# Nanobody Side Chains at the Surface of a DNA-Binding Protein

The target is a DNA-binding protein, or possibly one domain of it: MNKNDANMKKWMEENIIRGMDAHKITGQSRTAFVSSCNRGIIKPFVTLNLNSESTKPTHLYLKRDLLAYKDHLEQKKKK

The starting nanobody, numbered sequentially along its chain, is: QVQLQESGGGLVQAGGSLRLSCAASGTTSRIIVTGWYRQAPGKERELVAGISLNGIAFYADSVKGRFTISRDNAKNTVYLQMNSLKPEDTAVYYCAVYKLTDEARLKFDVYWGQGTQVTVSS

Here is the predicted structure of the unmutated complex.
Amino acid sequence: MNKNDANMKKWMEENIIRGMDAHKITGQSRTAFVSSCNRGIIKPFVTLNLNSESTKPTHLYLKRDLLAYKDHLEQKKKK
Amino acid sequence: QVQLQESGGGLVQAGGSLRLSCAASGTTSRIIVTGWYRQAPGKERELVAGISLNGIAFYADSVKGRFTISRDNAKNTVYLQMNSLKPEDTAVYYCAVYKLTDEARLKFDVYWGQGTQVTVSS
């Protein structure tokens, strides 16, 4: 990110990953990804709580955080 | 729609401090990032600092260590604490918020404040 506000908006659109897609970036199964999140290993960039009565929160992630965790997992496999 | 009210600007001597506030009102429920930008005369507007709804902050290199961004979710207000101010920090400071408008497509709208002048004298 290195330009005016229009470029920041486009950067966010390209670098924020929906929670339902995040496991695809880390290379994990959905169950494994959820486990990593519940243990606090992967932290969301944004959490939206759209319904206070019963709905699960919406989580958005930064691609770079997900890729960093993927690299971490790949380092563990090499050992 | 979202309305932004900046405050806290003013005149300060070099080495001094100021705290800017950006209060959001209106339909604020899907604001995910708030940023502070600045524009000096004859220069392009540049990002100074930003903070996510979850409190994850990021800064321009030129202000790291001197400026701190924070948020108070109960008040829908974001603060920029500016310490060790320099004459080159002189600019109009603008608050901007990024509101998620289409979750499936990850589309955002941006809303801008009117700006607050910060002047740092030597």
């Amino acid at each position: 990110m290195n330009k005016n506000d229009a470029n920041m908006k486009k950067w966010m659109e390209e670098n924020i990953i929906r929670g339902m897609d995040a496991h695809k970036i880390t290379g994990q199964s959905r169950t494994a990804f959820v486990s990593s999140c519940n243990r606090g290993i992967i932290k969301p960039f944004v959490t939206l709580n759209l319904n206070s009565e019963s709905t699960k929160p919406t989580h958005l992630y930064l691609k770079r955080d997900l890729l960093a965790y993927k690299d971490h997992l790949e380092q563990k496999k090499k050992k | 729609q979202v309305q932004l009210q900046e405050s806290g600007g003013g005149l300060v001597q070099a080495g001094g401090s100021l705290r800017l506030s950006c209060a959001a009102s209106g339909t604020t429920s899907r604001i995910i990032v708030t940023g502070w930008y600045r524009q000096a005369p004859g220069k392009e507007r540049e990002l100074v600092a930003g903070i996510s709804l979850n409190g994850i902050a990021f800064y321009a290199d030129s202000v790291k260590g001197r400026f701190t961004i924070s948020r108070d979710n109960a008040k829908n207000t974001v603060y920029l604490q500016m310490n060790s101010l320099k004459p080159e920090d002189t600019a109009v400071y603008y608050c901007a918020v990024y509101k998620l408008t289409d979750e499936a497509r990850l589309k955002f709208d941006v809303y801008w404040g009117q700006g607050t002048q910060v002047t740092v004298s030597s």

Nothing here is measured in the laboratory: every structure and every effect on binding is a computational prediction.

## 1. S29W

In predictions, the S29W variant looks like neither a better nor a worse binder than the starting design. Binder S29, in CDR1, only grazes target L48. Tryptophan grazes target N49 instead, while binder L53 loses contact with target L48. The large ring apparently finds little surface to cover, and the swap is dropped.

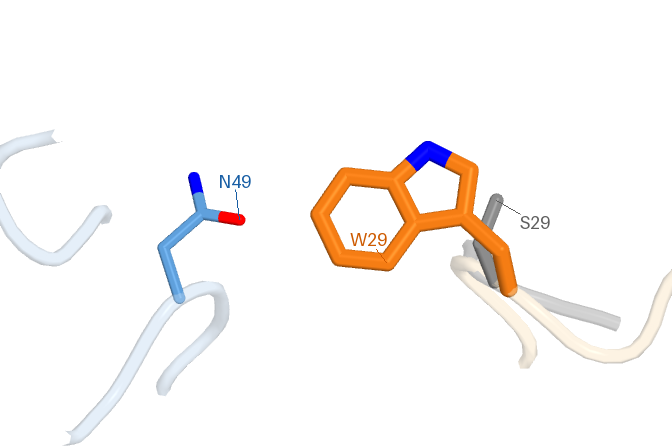
S29W beside target N49, with the old side chain in gray, the new one in orange and the target in blue. Throughout, dashed lines are the polar contacts of just the one model drawn; the text goes by what most predictions agree on, which may be fewer bonds.

## 2. S29T

Applied to the starting design, S29T is predicted to be binding-neutral. Threonine adds a methyl group but makes no lasting contact with the target. Serine's light touch on target L48 therefore seems dispensable, and the starting design stands.

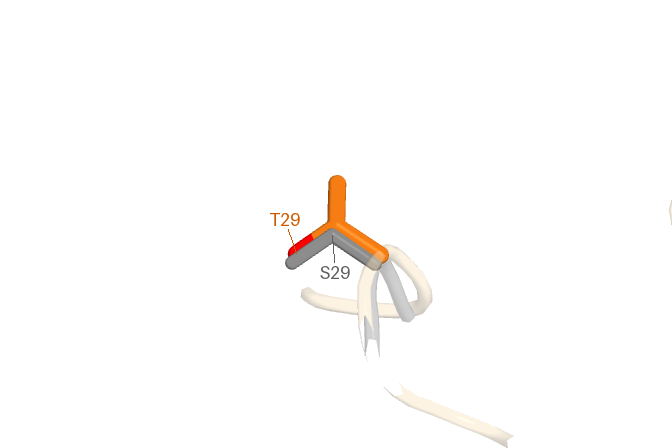
S29T, with no target residue near enough to be drawn.

## 3. S52F

When S52F is applied, binding is expected to strengthen. Binder S52, in CDR2, lies against target F45 and hydrogen-bonds to its backbone. Phenylalanine gives up that bond but touches both F45 and W11 of the target, and this aromatic contact may account for the gain.

The surroundings also adjust: binder N54 moves its hydrogen bonding from the backbone of target P44 and T47 to that of F45, and binder L100 and V110 reach target L48 and K9, respectively. This becomes the best design so far.

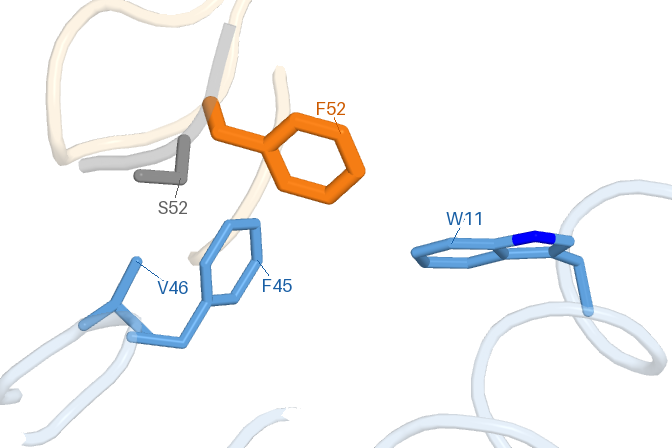
S52F with target W11, F45 and V46.

## 4. I32S, N54T, L100I and L106E

The variant with I32S, N54T, L100I and L106E is modelled as a far worse binder than the best design so far. It has no reliable placement on the target, so its contacts are unknown. Beforehand, binder I32 touches target V46, N54 bonds to the target F45 backbone, L100 meets target L48, and L106 rests against target I16 and R18. Making I32 and L106 polar plausibly costs hydrophobic contact, but no single swap can be blamed, and none is kept.

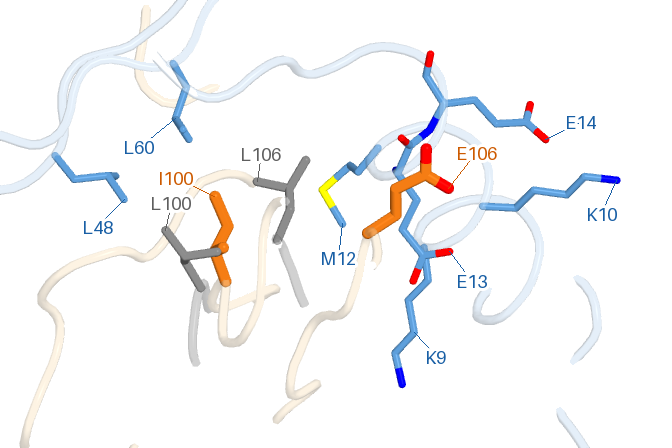
L106E and L100I laid onto the earlier design's pose, with target residues including M12, E13, L48 and L60.

## 5. F108G

Applied to the best design so far, F108G strongly disfavors predicted binding. Binder F108, in CDR3, covers M12 on a target helix, whereas glycine merely brushes target K9. Binder V33 also leaves target M12 and F58 leaves target M8, although other residues move in. Removing the ring probably leaves a hydrophobic gap that these rearrangements cannot fill. Phenylalanine stays.

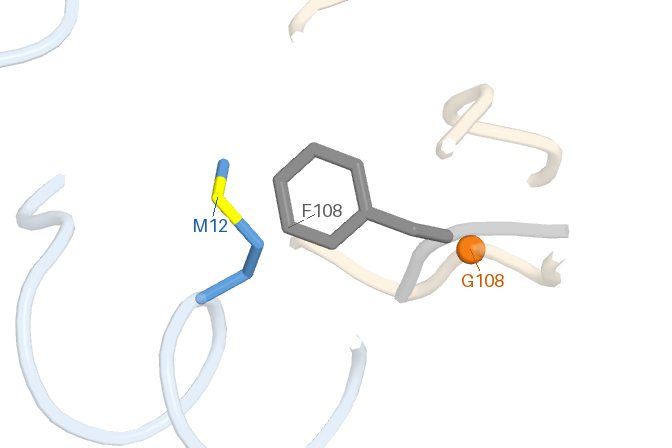
F108G with target M12.

## 6. S29H, I32A, F52S and E103H

When S29H, I32A, F52S and E103H are applied together, the interaction should strengthen, according to the computation. Where serine only skims target L48 and N49, binder H29 hydrogen-bonds to the target L50 backbone and touches N51 and S52 in the same loop. Binder R30 engages that L50 too, and the smaller A32 keeps its contact with target V46.

The restored binder S52 exchanges contact with target W11 for its original bond to the F45 backbone. In CDR3, binder H103 loses glutamate's hydrogen bond to target T58 but spans R18, L50 and T58. Broader coverage around target L50 may explain the gain, though this design cannot apportion the credit. All four swaps pass into the new best design so far.

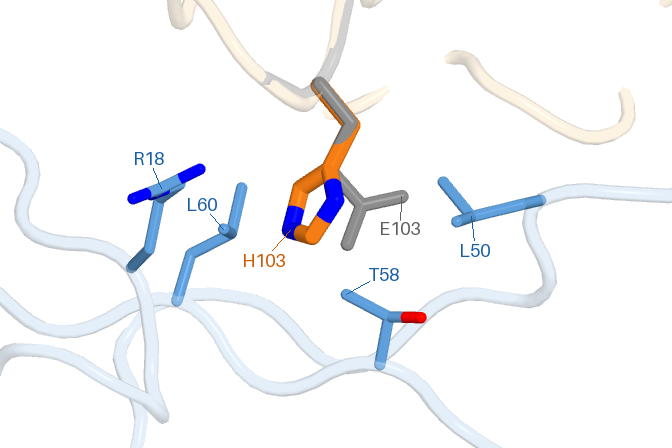
E103H with target R18, L50, T58 and L60.

## 7. S52G, F58L, L106F and F108W

The variant carrying S52G, F58L, L106F and F108W looks, in prediction, like a much poorer binder than the best design so far. Binder G52 lacks serine's bond to target F45, and L58 shifts from target M8 and F45 to W11 and L62. Binder F106 adds target R18 to its contact with I16. Binder W108 retains target M12 and reaches L60, but loses I16 and the backbone bonds to K9 and E13. Binder H29 also leaves its target loop. Larger rings do not rescue this combination, which is discarded.

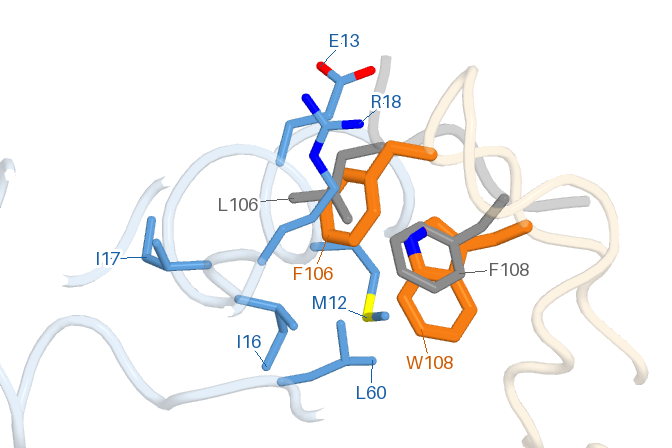
F108W and L106F with target M12, E13, I16, I17, R18 and L60.

## 8. H29N, S52V, I56F and A104Y

Together, H29N, S52V, I56F and A104Y are computed to disfavor binding heavily. The nanobody shifts on the target, and binder N29 gives up the target L50 loop for a faint touch on L48. Binder V52 cannot make serine's side-chain hydrogen bond, and F56 leaves target F45 for W11, L62 and R64. Binder Y104 keeps alanine's backbone bond to target R18. Added bulk in CDR2 may displace the binder, but the swaps are not separated, and all are dropped.

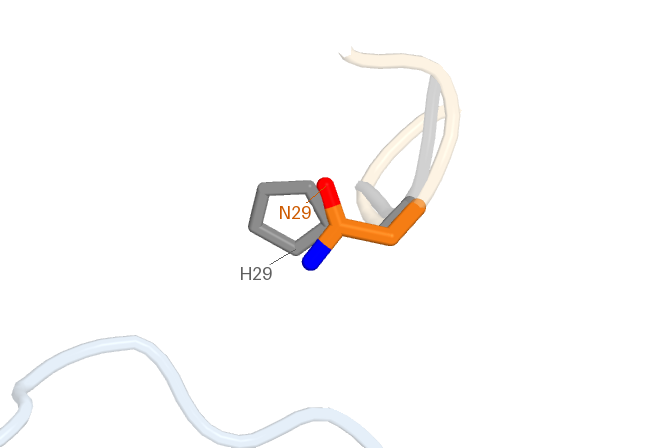
H29N, with the old binder laid onto the new pose and no target residue close enough to show.

## 9. V33L, F58Y, Y98K and F108G

With V33L, F58Y, Y98K and F108G applied, predicted binding weakens sharply. No trustworthy pose emerges. All four original side chains touch target M8 or M12, and lysine brings a positive charge to a position that faces target K9. F108G, already damaging alone in an earlier background, may be explanation enough. The set is rejected.

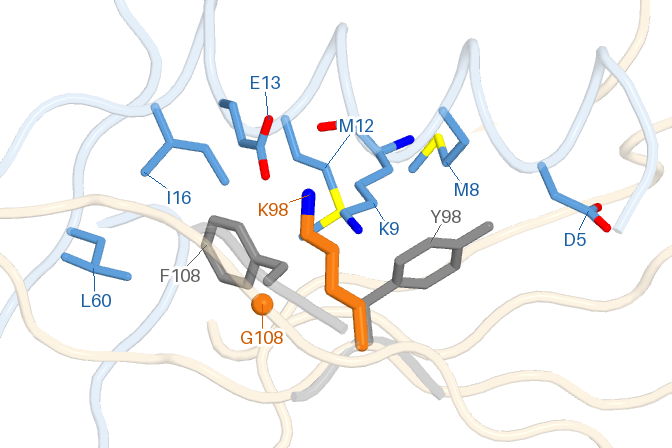
Y98K and F108G laid onto the earlier design's pose, with target residues including M8, K9, M12 and I16.

## 10. I56M, H103W, L106D and F108L

The I56M, H103W, L106D and F108L variant is predicted to bind far worse than the best design so far. Its position on the target is too uncertain to assign contacts. The swaps alter the partners of target F45, L50, I16 and M12, respectively. Aspartate is a poor chemical match for target I16, and leucine offers less surface than phenylalanine, but either cause is conjecture. None is retained.

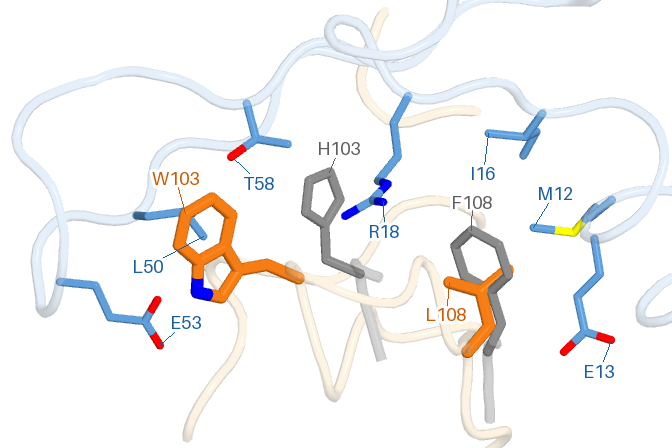
H103W and F108L with target residues including M12, I16, R18, L50 and T58.

## 11. L106E

On its own, L106E greatly disfavors binding in the model. Binder L106 lies against I16 on a target strand. Glutamate abandons it and touches target R18 without forming a salt bridge, while binder H29 loses its loop contacts. The position appears to need hydrophobic contact more than a charge opposite to the nearby arginine. Leucine is kept.

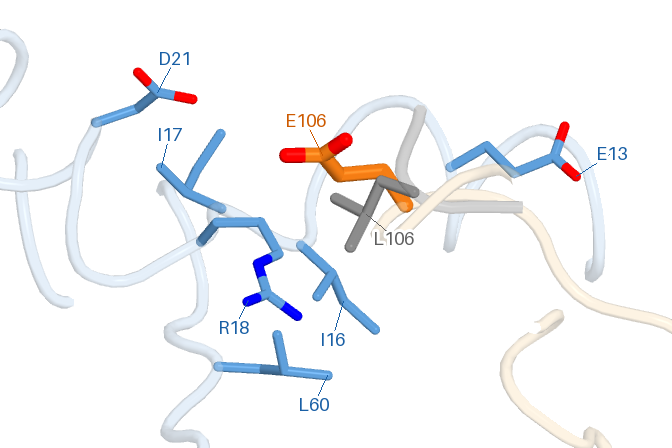
L106E with target E13, I16, I17, R18, D21 and L60.

## 12. F108D

When F108D is applied, the computed interaction weakens severely. Binder D108 forms a salt bridge with target K9, but forfeits phenylalanine's contacts with M12 and I16 and its backbone bonds to K9 and E13. Binder H29 again detaches. As with glycine, the likely cost is the lost hydrophobic cover, which an ion pair does not repay. The swap is discarded.

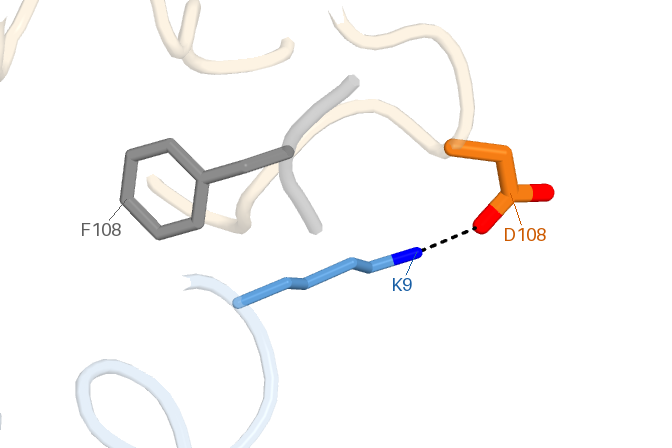
F108D with target K9, the old binder laid onto the new pose.

## 13. V110P

The V110P variant is expected to bind about as well as the best design so far. Neither valine nor proline at this CDR3 position steadily touches the target, which probably explains the tolerance. Binder L106 and F108 gain contact with target R18 and L60, respectively, while H29 loses its hydrogen bond, so that bond alone seems inessential. Valine remains.

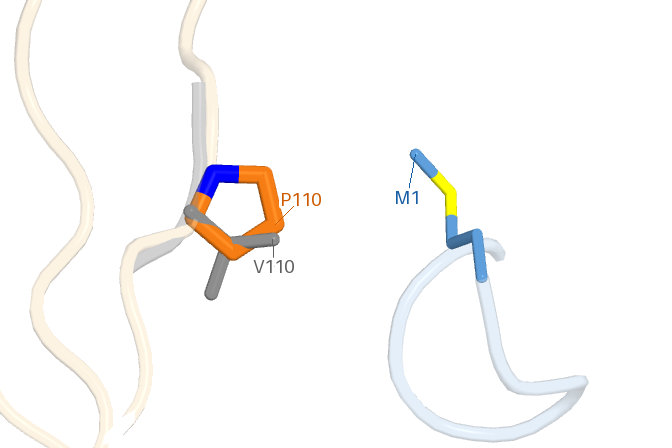
V110P with target M1.

## 14. H103E

Applied to the best design so far, H103E disfavors predicted binding. Glutamate recovers the hydrogen bond to target T58 but loses histidine's contacts with R18 and L50, and binder H29 releases the target loop. This reversal isolates one swap from design 6 and supports a contribution from H103, whose ring may help to hold target L50 near CDR1. Histidine stays.

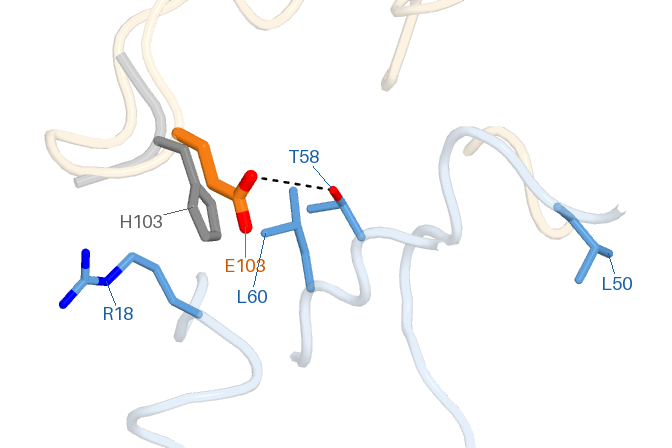
H103E with target R18, L50, T58 and L60.

## 15. L100Y

With L100Y in place, the model expects binding to weaken. Binder L100, in CDR3, only skims target L48 and L50, whereas tyrosine presses against both and reaches L60. Yet binder H29 loses its hold on target L50, N51 and S52. The bulkier ring may gain local contact at the expense of the neighboring loop's fit, and it is not adopted.

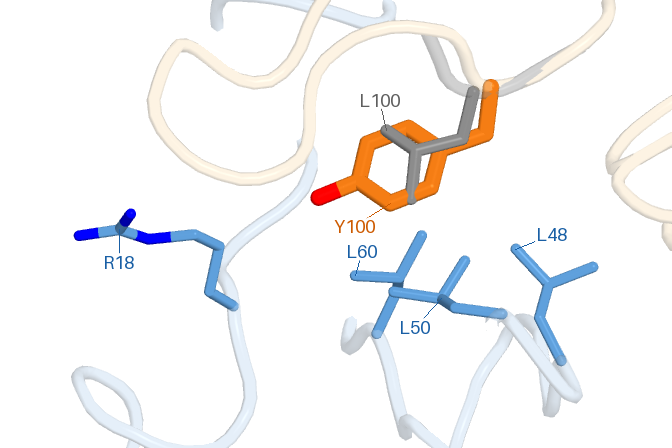
L100Y with target R18, L48, L50 and L60.

## 16. R30W, I31V, S52G and Y98E

The variant combining R30W, I31V, S52G and Y98E looks far worse than the best design so far in predicted binding. It yields no dependable pose. Binder I31 has only slight contact to lose, but R30 and S52 bond to the target backbone at L50 and F45, and Y98 covers target M8, K9 and M12. Losing any of these anchors could matter, and the whole set is dropped.

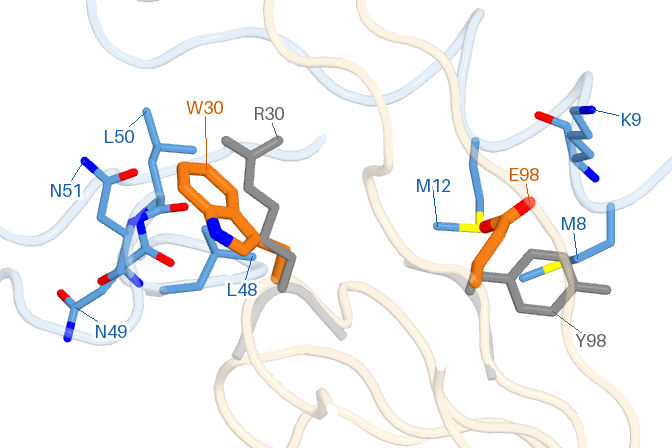
R30W and Y98E laid onto the earlier design's pose, with target residues including M8, K9, M12 and L50.

## 17. I56P

Introducing I56P is predicted to disfavor binding. Proline in CDR2 still touches target F45, as isoleucine does, and binder L106 gains contact with target I17 and R18. The contacts do not explain the decline, although proline may restrict the CDR2 backbone unfavorably. Isoleucine is retained.

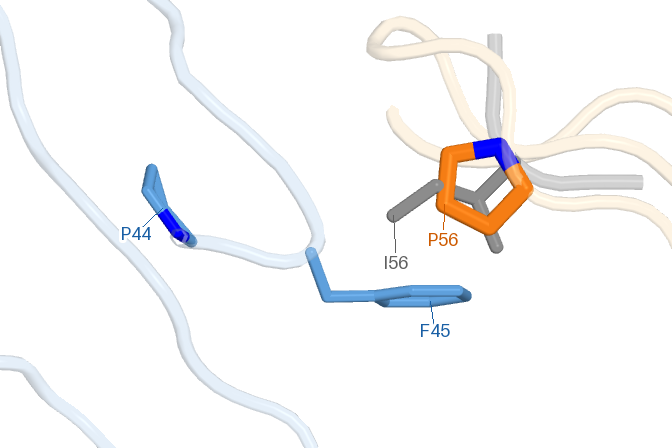
I56P with target P44 and F45.

## What the predictions favor

Design 6 is the best overall, differing from the start by S29H, I32A and E103H. It is predicted to bind far better than the starting nanobody, with moderate confidence in its interface.

Its sequence is: QVQLQESGGGLVQAGGSLRLSCAASGTTHRIAVTGWYRQAPGKERELVAGISLNGIAFYADSVKGRFTISRDNAKNTVYLQMNSLKPEDTAVYYCAVYKLTDHARLKFDVYWGQGTQVTVSS

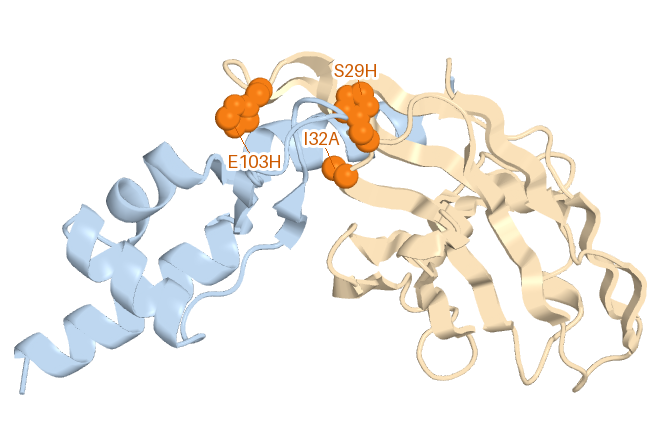
The final complex, with the target in pale blue, the binder in pale orange and side chains that differ from the start as orange spheres.

The predictions most clearly favor hydrophobic cover for target M12 and I16, supplied by an aromatic ring at binder position 108 and leucine at 106. Binder V33, F58 and Y98 extend that cover across target M8 and M12, though none is tested alone. Beside this patch, binder K107 and D109 form salt bridges with target E13 and K9.

Around target F45, the favored design combines nonpolar contact from binder I56 with backbone hydrogen bonds from S52 and N54. Phenylalanine at binder position 52 is also favorable in the starting background. Around target L50, the predictions prefer histidine to glutamate at binder position 103, accompanied by H29 and R30 along the target loop.

The swaps to avoid, on these predictions, are acidic residues at binder positions 106 and 108, glycine at 108, tyrosine at 100 and proline at 56. A new salt bridge or a larger side chain appears to be of little value if it displaces the contacts that already hold the interface together.